Editing a minibinder against a Fur family regulator

The starting design was a 75-residue minibinder directed at a Fur family transcriptional regulator from Actinomycetes. All structures and binding effects described here were computed, and none was measured in a laboratory.

Target sequence: MTRQRAAVRQALADCPGFVSAQELHALMGGAGVRVGLTTVYRALQDLERAGAADVVRDDVGERLYRHRPGAGHRHYLICRHCRRNQLLDADVVERWVADVVRSTGFADVEHTLELTGICGGCRSDVDAGGSGAPPPL

Starting binder sequence: SNLKEIKKQAKANYEEFSREFTKEYKEKDPGEYFPEYRFVRRPGGLLLVIYELYDENGNLLEKFINKYKLNPEEQ

The binder sat on the target mainly through its first helix and third strand. Along the helix, N13, E16, F17, E20, F21 and E24 faced target G36, L37, T38 and R42. Along the strand, binder residues 62 to 67 ran past target Q45, Y41, Q22 and a stretch from D58 to R63. Binder L48, on the second strand, rested against target V60. Both chains had an E62.

Each trial edited the binder and was compared with the template, meaning the best design up to that point. Edits were carried forward only where stated.

1. The E16R variant's affinity probably sank far below the template's. In the template, E16 on the first helix lay against target G36 and T38 and hydrogen-bonded to the backbone of target L37 and T38. With arginine, no reliable bound arrangement emerged. A carboxylate can accept hydrogen bonds from backbone NH groups, whereas arginine is a bulky donor, which may explain the loss.

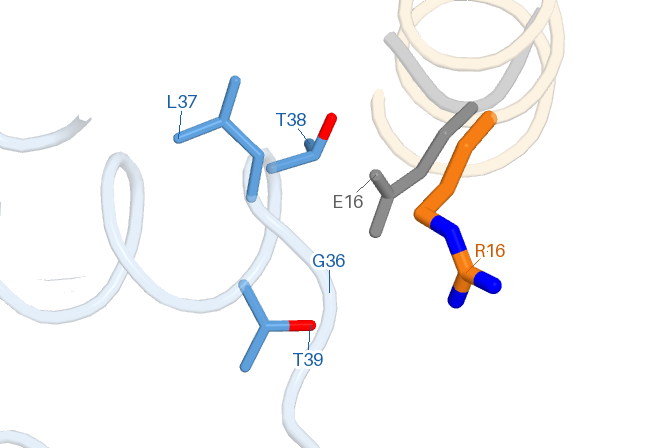
E16R near target G36, L37, T38 and T39, with the old side chain in gray, the new one in orange and target residues in blue. Only one of the repeated predictions is pictured each time, with dashes for its possible hydrogen bonds; the discussion ignores those that don't recur across predictions.

2. For E20D with F21Q, predicted affinity was flagged as down. On the first helix, E20 had packed against target T38 and formed a salt bridge with target R42, while the shorter D20 hydrogen-bonded to T38. F21 had covered both target residues, but Q21 only grazed them and target Y41. The backbone hydrogen bond from binder F17 to target T38 also disappeared. Poorer packing was a plausible cause, although the two edits could not be separated.

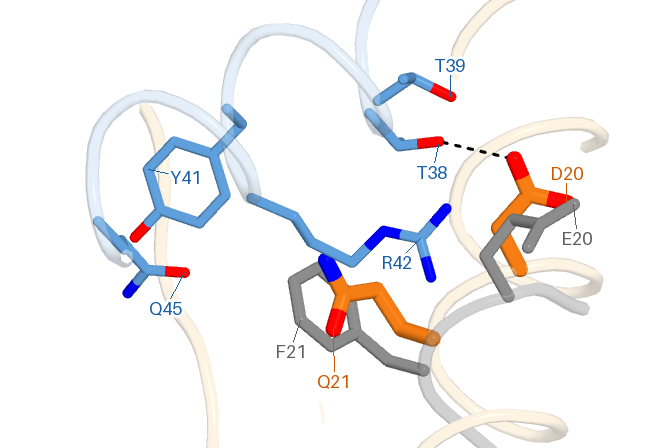
E20D and F21Q with target T38, T39, Y41, R42 and Q45.

3. Y68I was evaluated, and this binder was predicted to bind more weakly than the template. Position 68, on the third strand, barely reached target Q22 as either tyrosine or isoleucine. The contacts did not explain the drop.

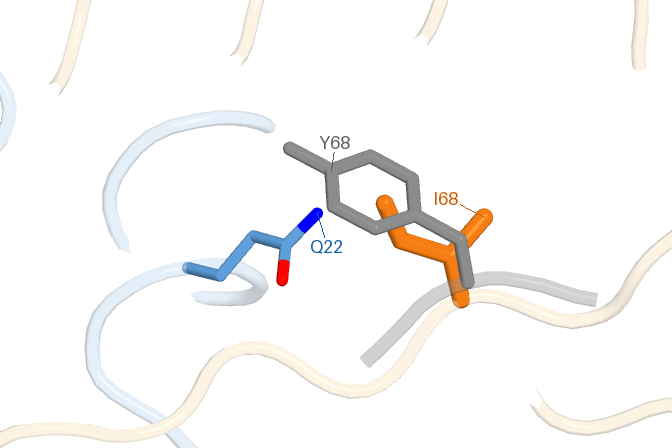
Y68I beside target Q22.

4. Y68L was a predicted loss for binding. Leucine also just brushed target Q22, but this time its neighbours shifted. Binder K67 lost its backbone hydrogen bond to Q22, and both I65 and K67 stopped packing against target E62. With two aliphatic replacements faring worse, the ring at position 68 may have helped hold the strand in place.

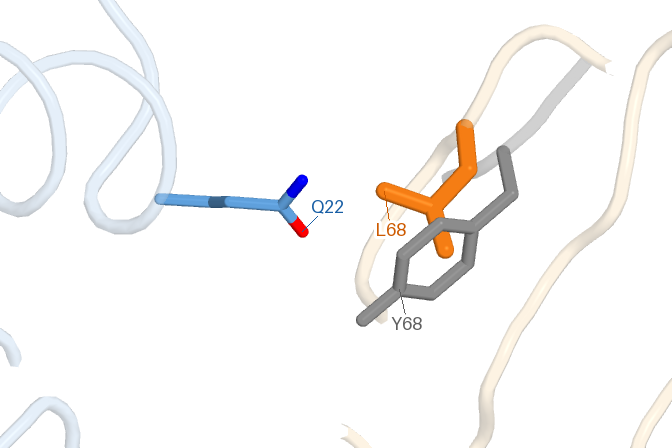
Y68L beside target Q22.

5. With F64M in place, predicted binding rose. F64, on the third strand, had packed against target Y41. Methionine kept that contact and added one with target L37. Its flexible, nonpolar chain probably fitted these two hydrophobic side chains better than a rigid ring did. The variant became the template.

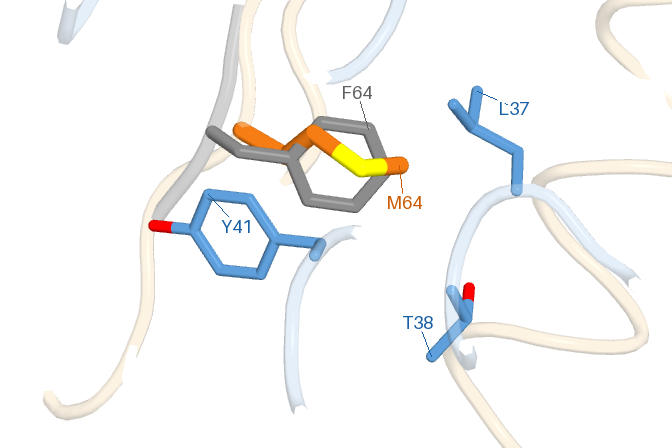
F64M with target L37, T38 and Y41.

6. Computed binding strength for the E24R and E62Y variant seemed far lower than for the template. Binder E24, on the first helix, had formed a salt bridge with target R42, and binder E62, on the third strand, had hydrogen-bonded to target Q45. The variant could not be placed on the target with confidence. Removing two acids and adding a positive charge beside an arginine-rich surface was a likely cause, but neither edit's share was known.

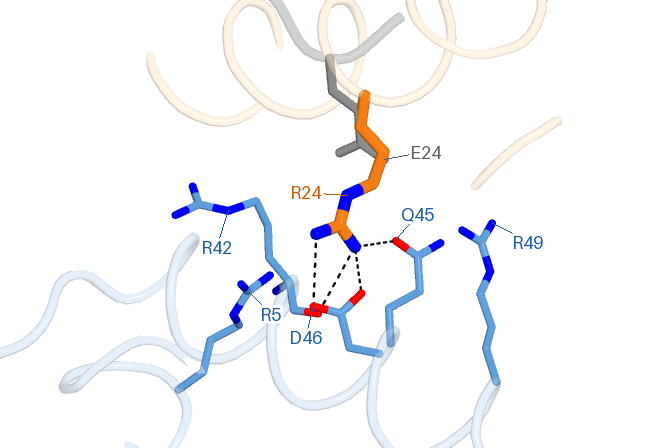
E24R with target R5, R42, Q45, D46 and R49.

7. The affinity of the variant carrying E16R and K67L probably fell far below the template's. E16 had bonded to the target backbone at L37 and T38. K67, on the third strand, had formed salt bridges with target D58 and E62 and a backbone hydrogen bond with target Q22. No dependable pose was found. E16R had already had that effect alone, so the trial said little about K67L.

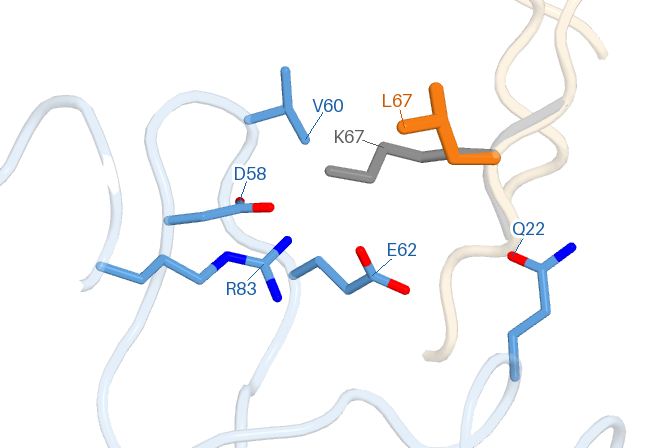
K67L with target Q22, D58, V60, E62 and R83, the variant laid onto the earlier design's pose.

8. For N66L, the predicted affinity flag was flat. N66, on the third strand, had packed against target Q22. Leucine did the same and also reached target L37. The position seemed to tolerate either a polar or a nonpolar side chain, and the added contact brought no evident benefit. The template kept N66.

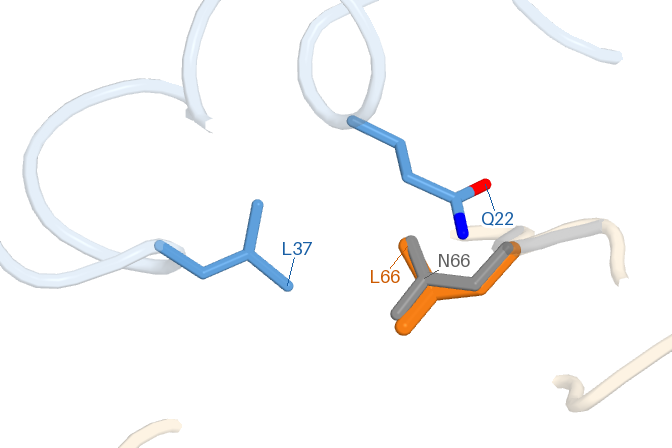
N66L with target Q22 and L37.

9. K67M was evaluated and was expected to bind far more weakly than the template. No convincing complex was obtained. Methionine has roughly the reach of lysine but no charge, so it could not form the salt bridges with target D58 and E62. Those pairings apparently outweighed any cost of having the lysine near the positive target R83.

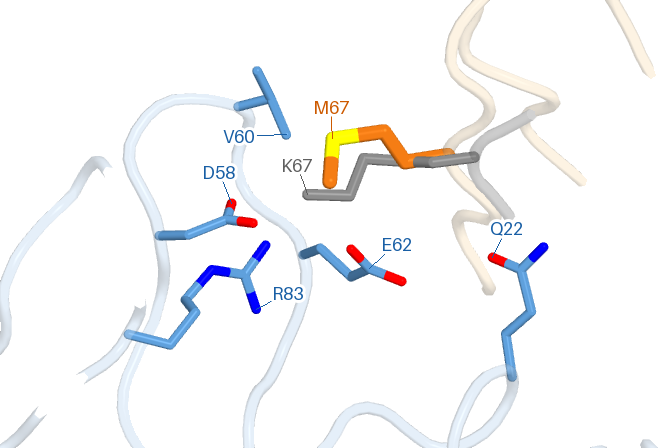
K67M with target Q22, D58, V60, E62 and R83.

10. F21T was predicted to be about binding-neutral. In this template F21 packed against target T38, Y41 and R42, whereas the small threonine hardly met T38 and R42. Binder E20 lost its salt bridge with target R42, and binder K28 came close to that arginine. However, binder E24 gained a salt bridge with target R5, and binder E62 a hydrogen bond with target Y41. These changes may have cancelled out, and the edit was not kept.

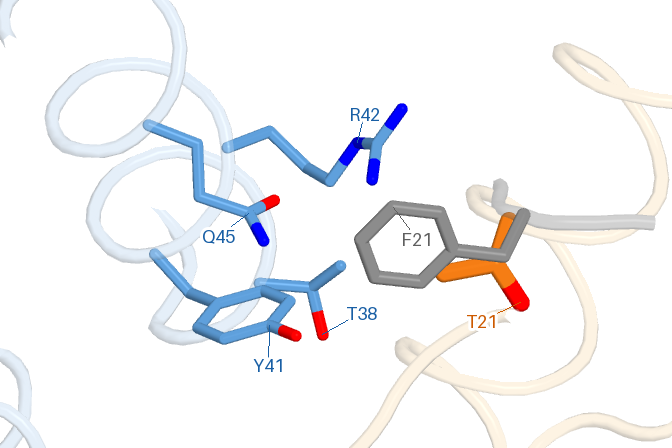
F21T with target T38, Y41, R42 and Q45.

11. With E16H in place, modelled binding fell sharply. Histidine still packed against target G36 and T38, but the hydrogen bonds to the backbone of target L37 and T38 were gone. Filling the space was apparently not enough, which pointed to the carboxylate as the useful part of E16.

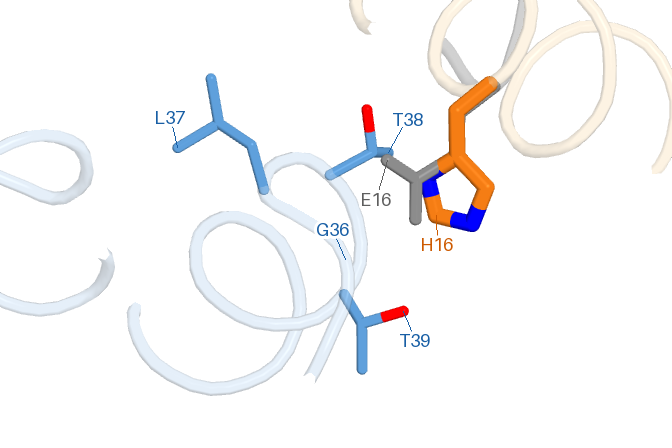
E16H with target G36, L37, T38 and T39.

12. Predicted binding strength for the N13F and E16T variant was far lower than for the template. On the first helix, N13 had packed against target L37, and phenylalanine extended this to target T38. T16 touched only T38, giving up target G36 and the backbone hydrogen bonds. Binder F17 and K63 lost their backbone hydrogen bonds to target T38 and Y41 respectively, and binder M64 came away from target L37. The effect of N13F alone remained unknown.

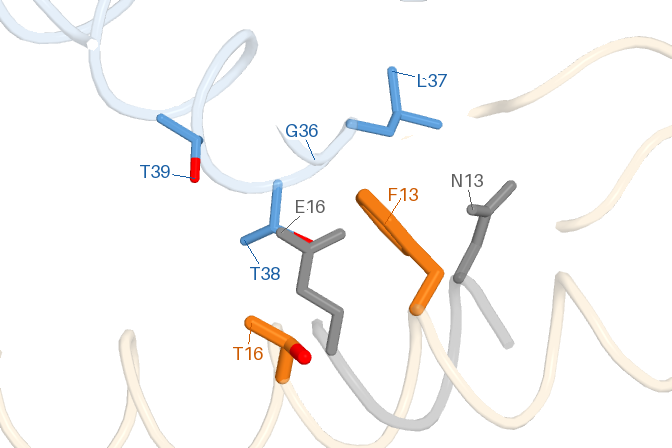
N13F and E16T with target G36, L37, T38 and T39.

13. The E16T variant's affinity probably dropped far below the template's. Threonine again packed only against target T38 and seemed too short to reach the backbone that glutamate had bonded. New salt bridges from binder E24 and E62 to target R49 did not make up for it. E16T was thus sufficient for a large predicted loss without N13F.

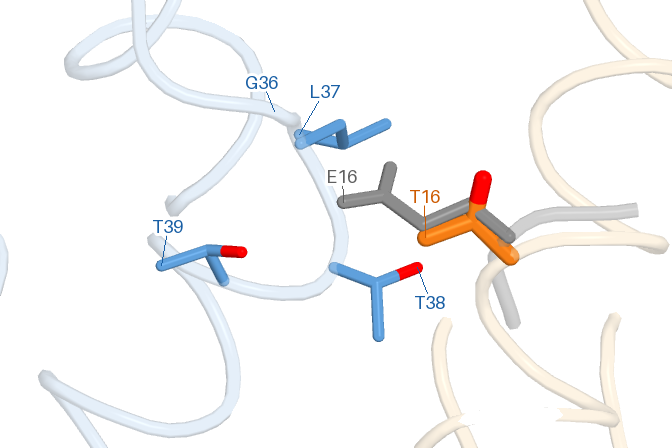
E16T with target G36, L37, T38 and T39.

14. For binder E62K, predicted affinity was flagged as far down. Lysine kept the hydrogen bond to target Q45 but placed a positive charge near target R49. Binder F17 also lost its backbone hydrogen bond to target T38, while binder E20 gained one to target R42 and binder K67 met target V60. Since the Q45 bond survived, the reversed charge was the likelier problem.

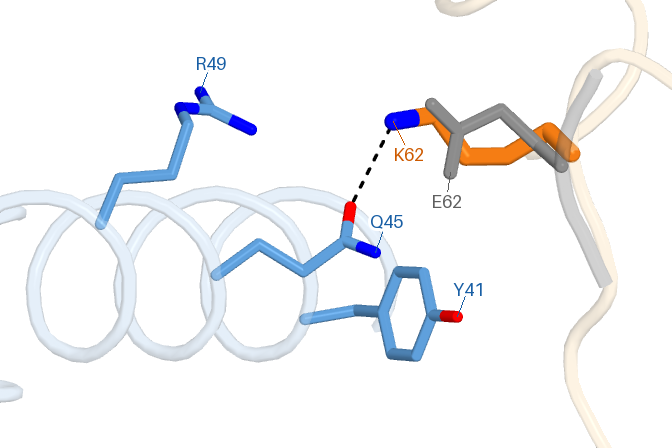
Binder E62K with target Y41, Q45 and R49.

15. Binder E62M was evaluated and was predicted to bind much more weakly than the template. Methionine packed against target Y41 and Q45 in place of the hydrogen bond to Q45, and binder E20 again gained a backbone bond to target R42. A neutral side chain had now fared badly too, so repulsion could not be the whole story. The acid itself probably suited this positively charged region.

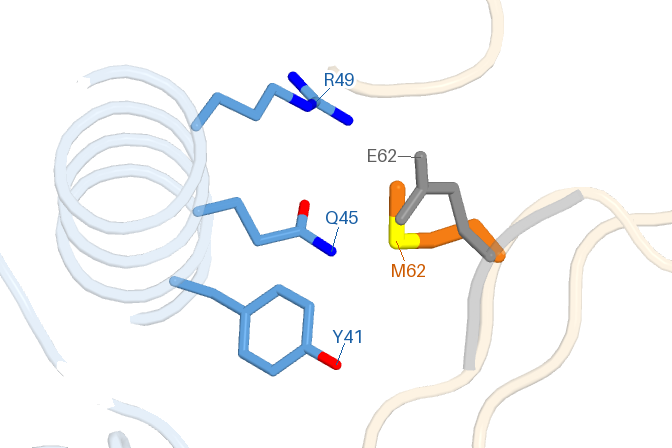
Binder E62M with target Y41, Q45 and R49.

16. E20R was a large predicted loss for binding. Arginine still packed against target T38, but the salt bridge with target R42 became a close approach of like charges. Binder E62 paired with R42 and let go of target Q45, and binder F17 lost its backbone bond to target T38. F21T had shed the same salt bridge at no net cost, so repulsion and the accompanying rearrangement probably mattered more.

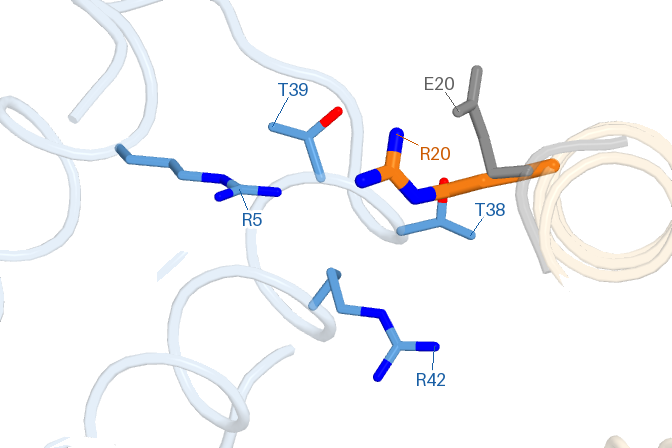
E20R with target R5, T38, T39 and R42.

17. With F21L in place, predicted binding rose. Leucine kept the packing against target T38 and R42 but left target Y41, which binder E62 now both packed against and hydrogen-bonded. As with F21T, binder E20 lost its salt bridge, binder K28 approached target R42, and binder K67 was no longer close to target R83. Leucine may have been small enough to admit binder E62 while retaining the packing that threonine and glutamine lacked. F21L joined F64M in the template.

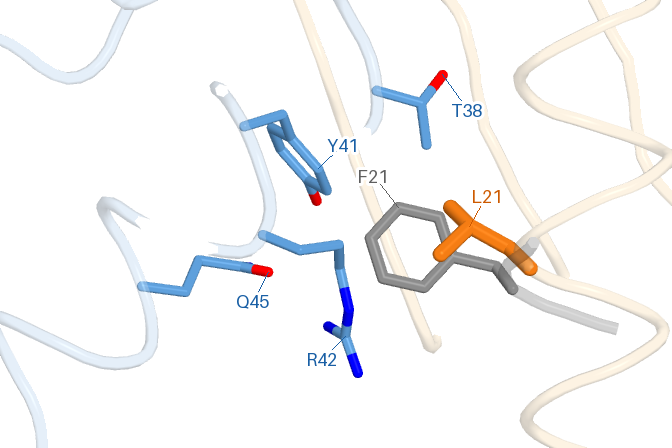
F21L with target T38, Y41, R42 and Q45.

18. Computed binding strength for the K28R and Y68F variant seemed higher than for the template. Position 28, on the first helix, remained a positive charge near target R42, and position 68 still only skimmed target Q22. The contacts offered no explanation, and neither edit could be credited alone, although the result fitted a preference for a ring at 68. Both were carried into the template.

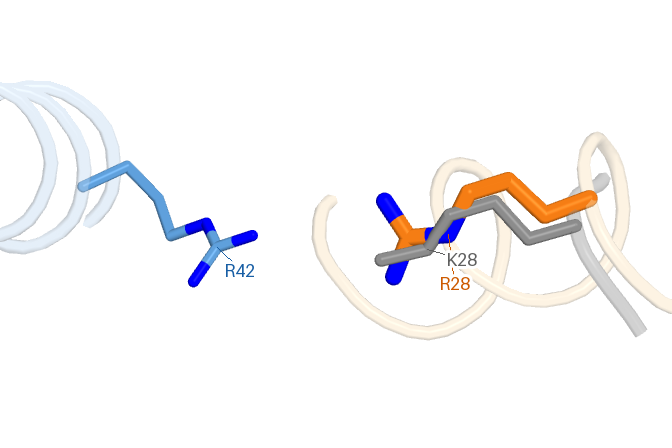
K28R beside target R42.

19. The affinity of the variant with R28P and F68L probably sank far below the template's. P28 made no lasting target contact, ending the like-charge approach to target R42, and L68 packed against target Q22 where phenylalanine had only grazed it. Binder E16 gained a bond to the backbone of target T38. However, binder E20 came off T38, binder E62 stopped packing on target Y41, and K67 lost its salt bridge with target E62. Proline may have distorted the helix, and leucine at 68 had been unfavourable before, so either could have contributed. The template was retained.

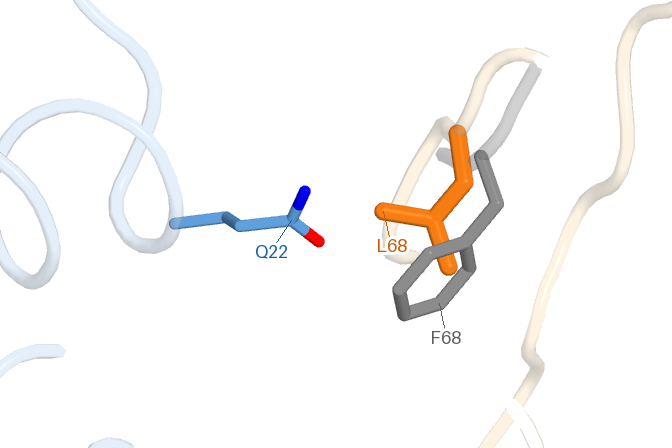
F68L beside target Q22.

The best design overall came from trial 18 and carried F21L, K28R, F64M and Y68F. It was predicted to bind far better than the starting design, with a confidently modelled interface.

Final binder sequence: SNLKEIKKQAKANYEEFSRELTKEYKERDPGEYFPEYRFVRRPGGLLLVIYELYDENGNLLEKMINKFKLNPEEQ

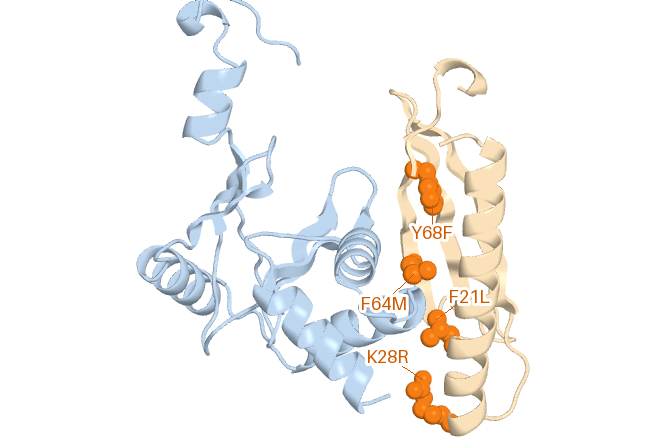
The final complex, with the target in pale blue, the binder in pale orange and the side chains that differ from the start as orange spheres.

For this target, the predictions favored three charged anchors on the binder. These were glutamate at 16 to bond with the target backbone around L37, glutamate at 62 among target Y41, R42 and Q45, and lysine at 67 to pair with target D58 and E62. Binder E24 also paired with target R42, though it was never tested alone. Between the anchors, the predictions favored medium-sized nonpolar side chains: leucine at 21 against target T38 and R42, and methionine at 64 against target L37 and Y41. An aromatic ring was preferred at 68 despite little direct contact, while 66 accepted asparagine or leucine.

The predictions argued against trading any anchor for packing alone, against positive charge at 16, 20 or 62, and against aliphatic side chains at 68. Proline at 28 was suspect, but arginine was tolerated there even near target R42. Added contacts were no guarantee of better predicted binding, and the favored edits all left the three anchors in place.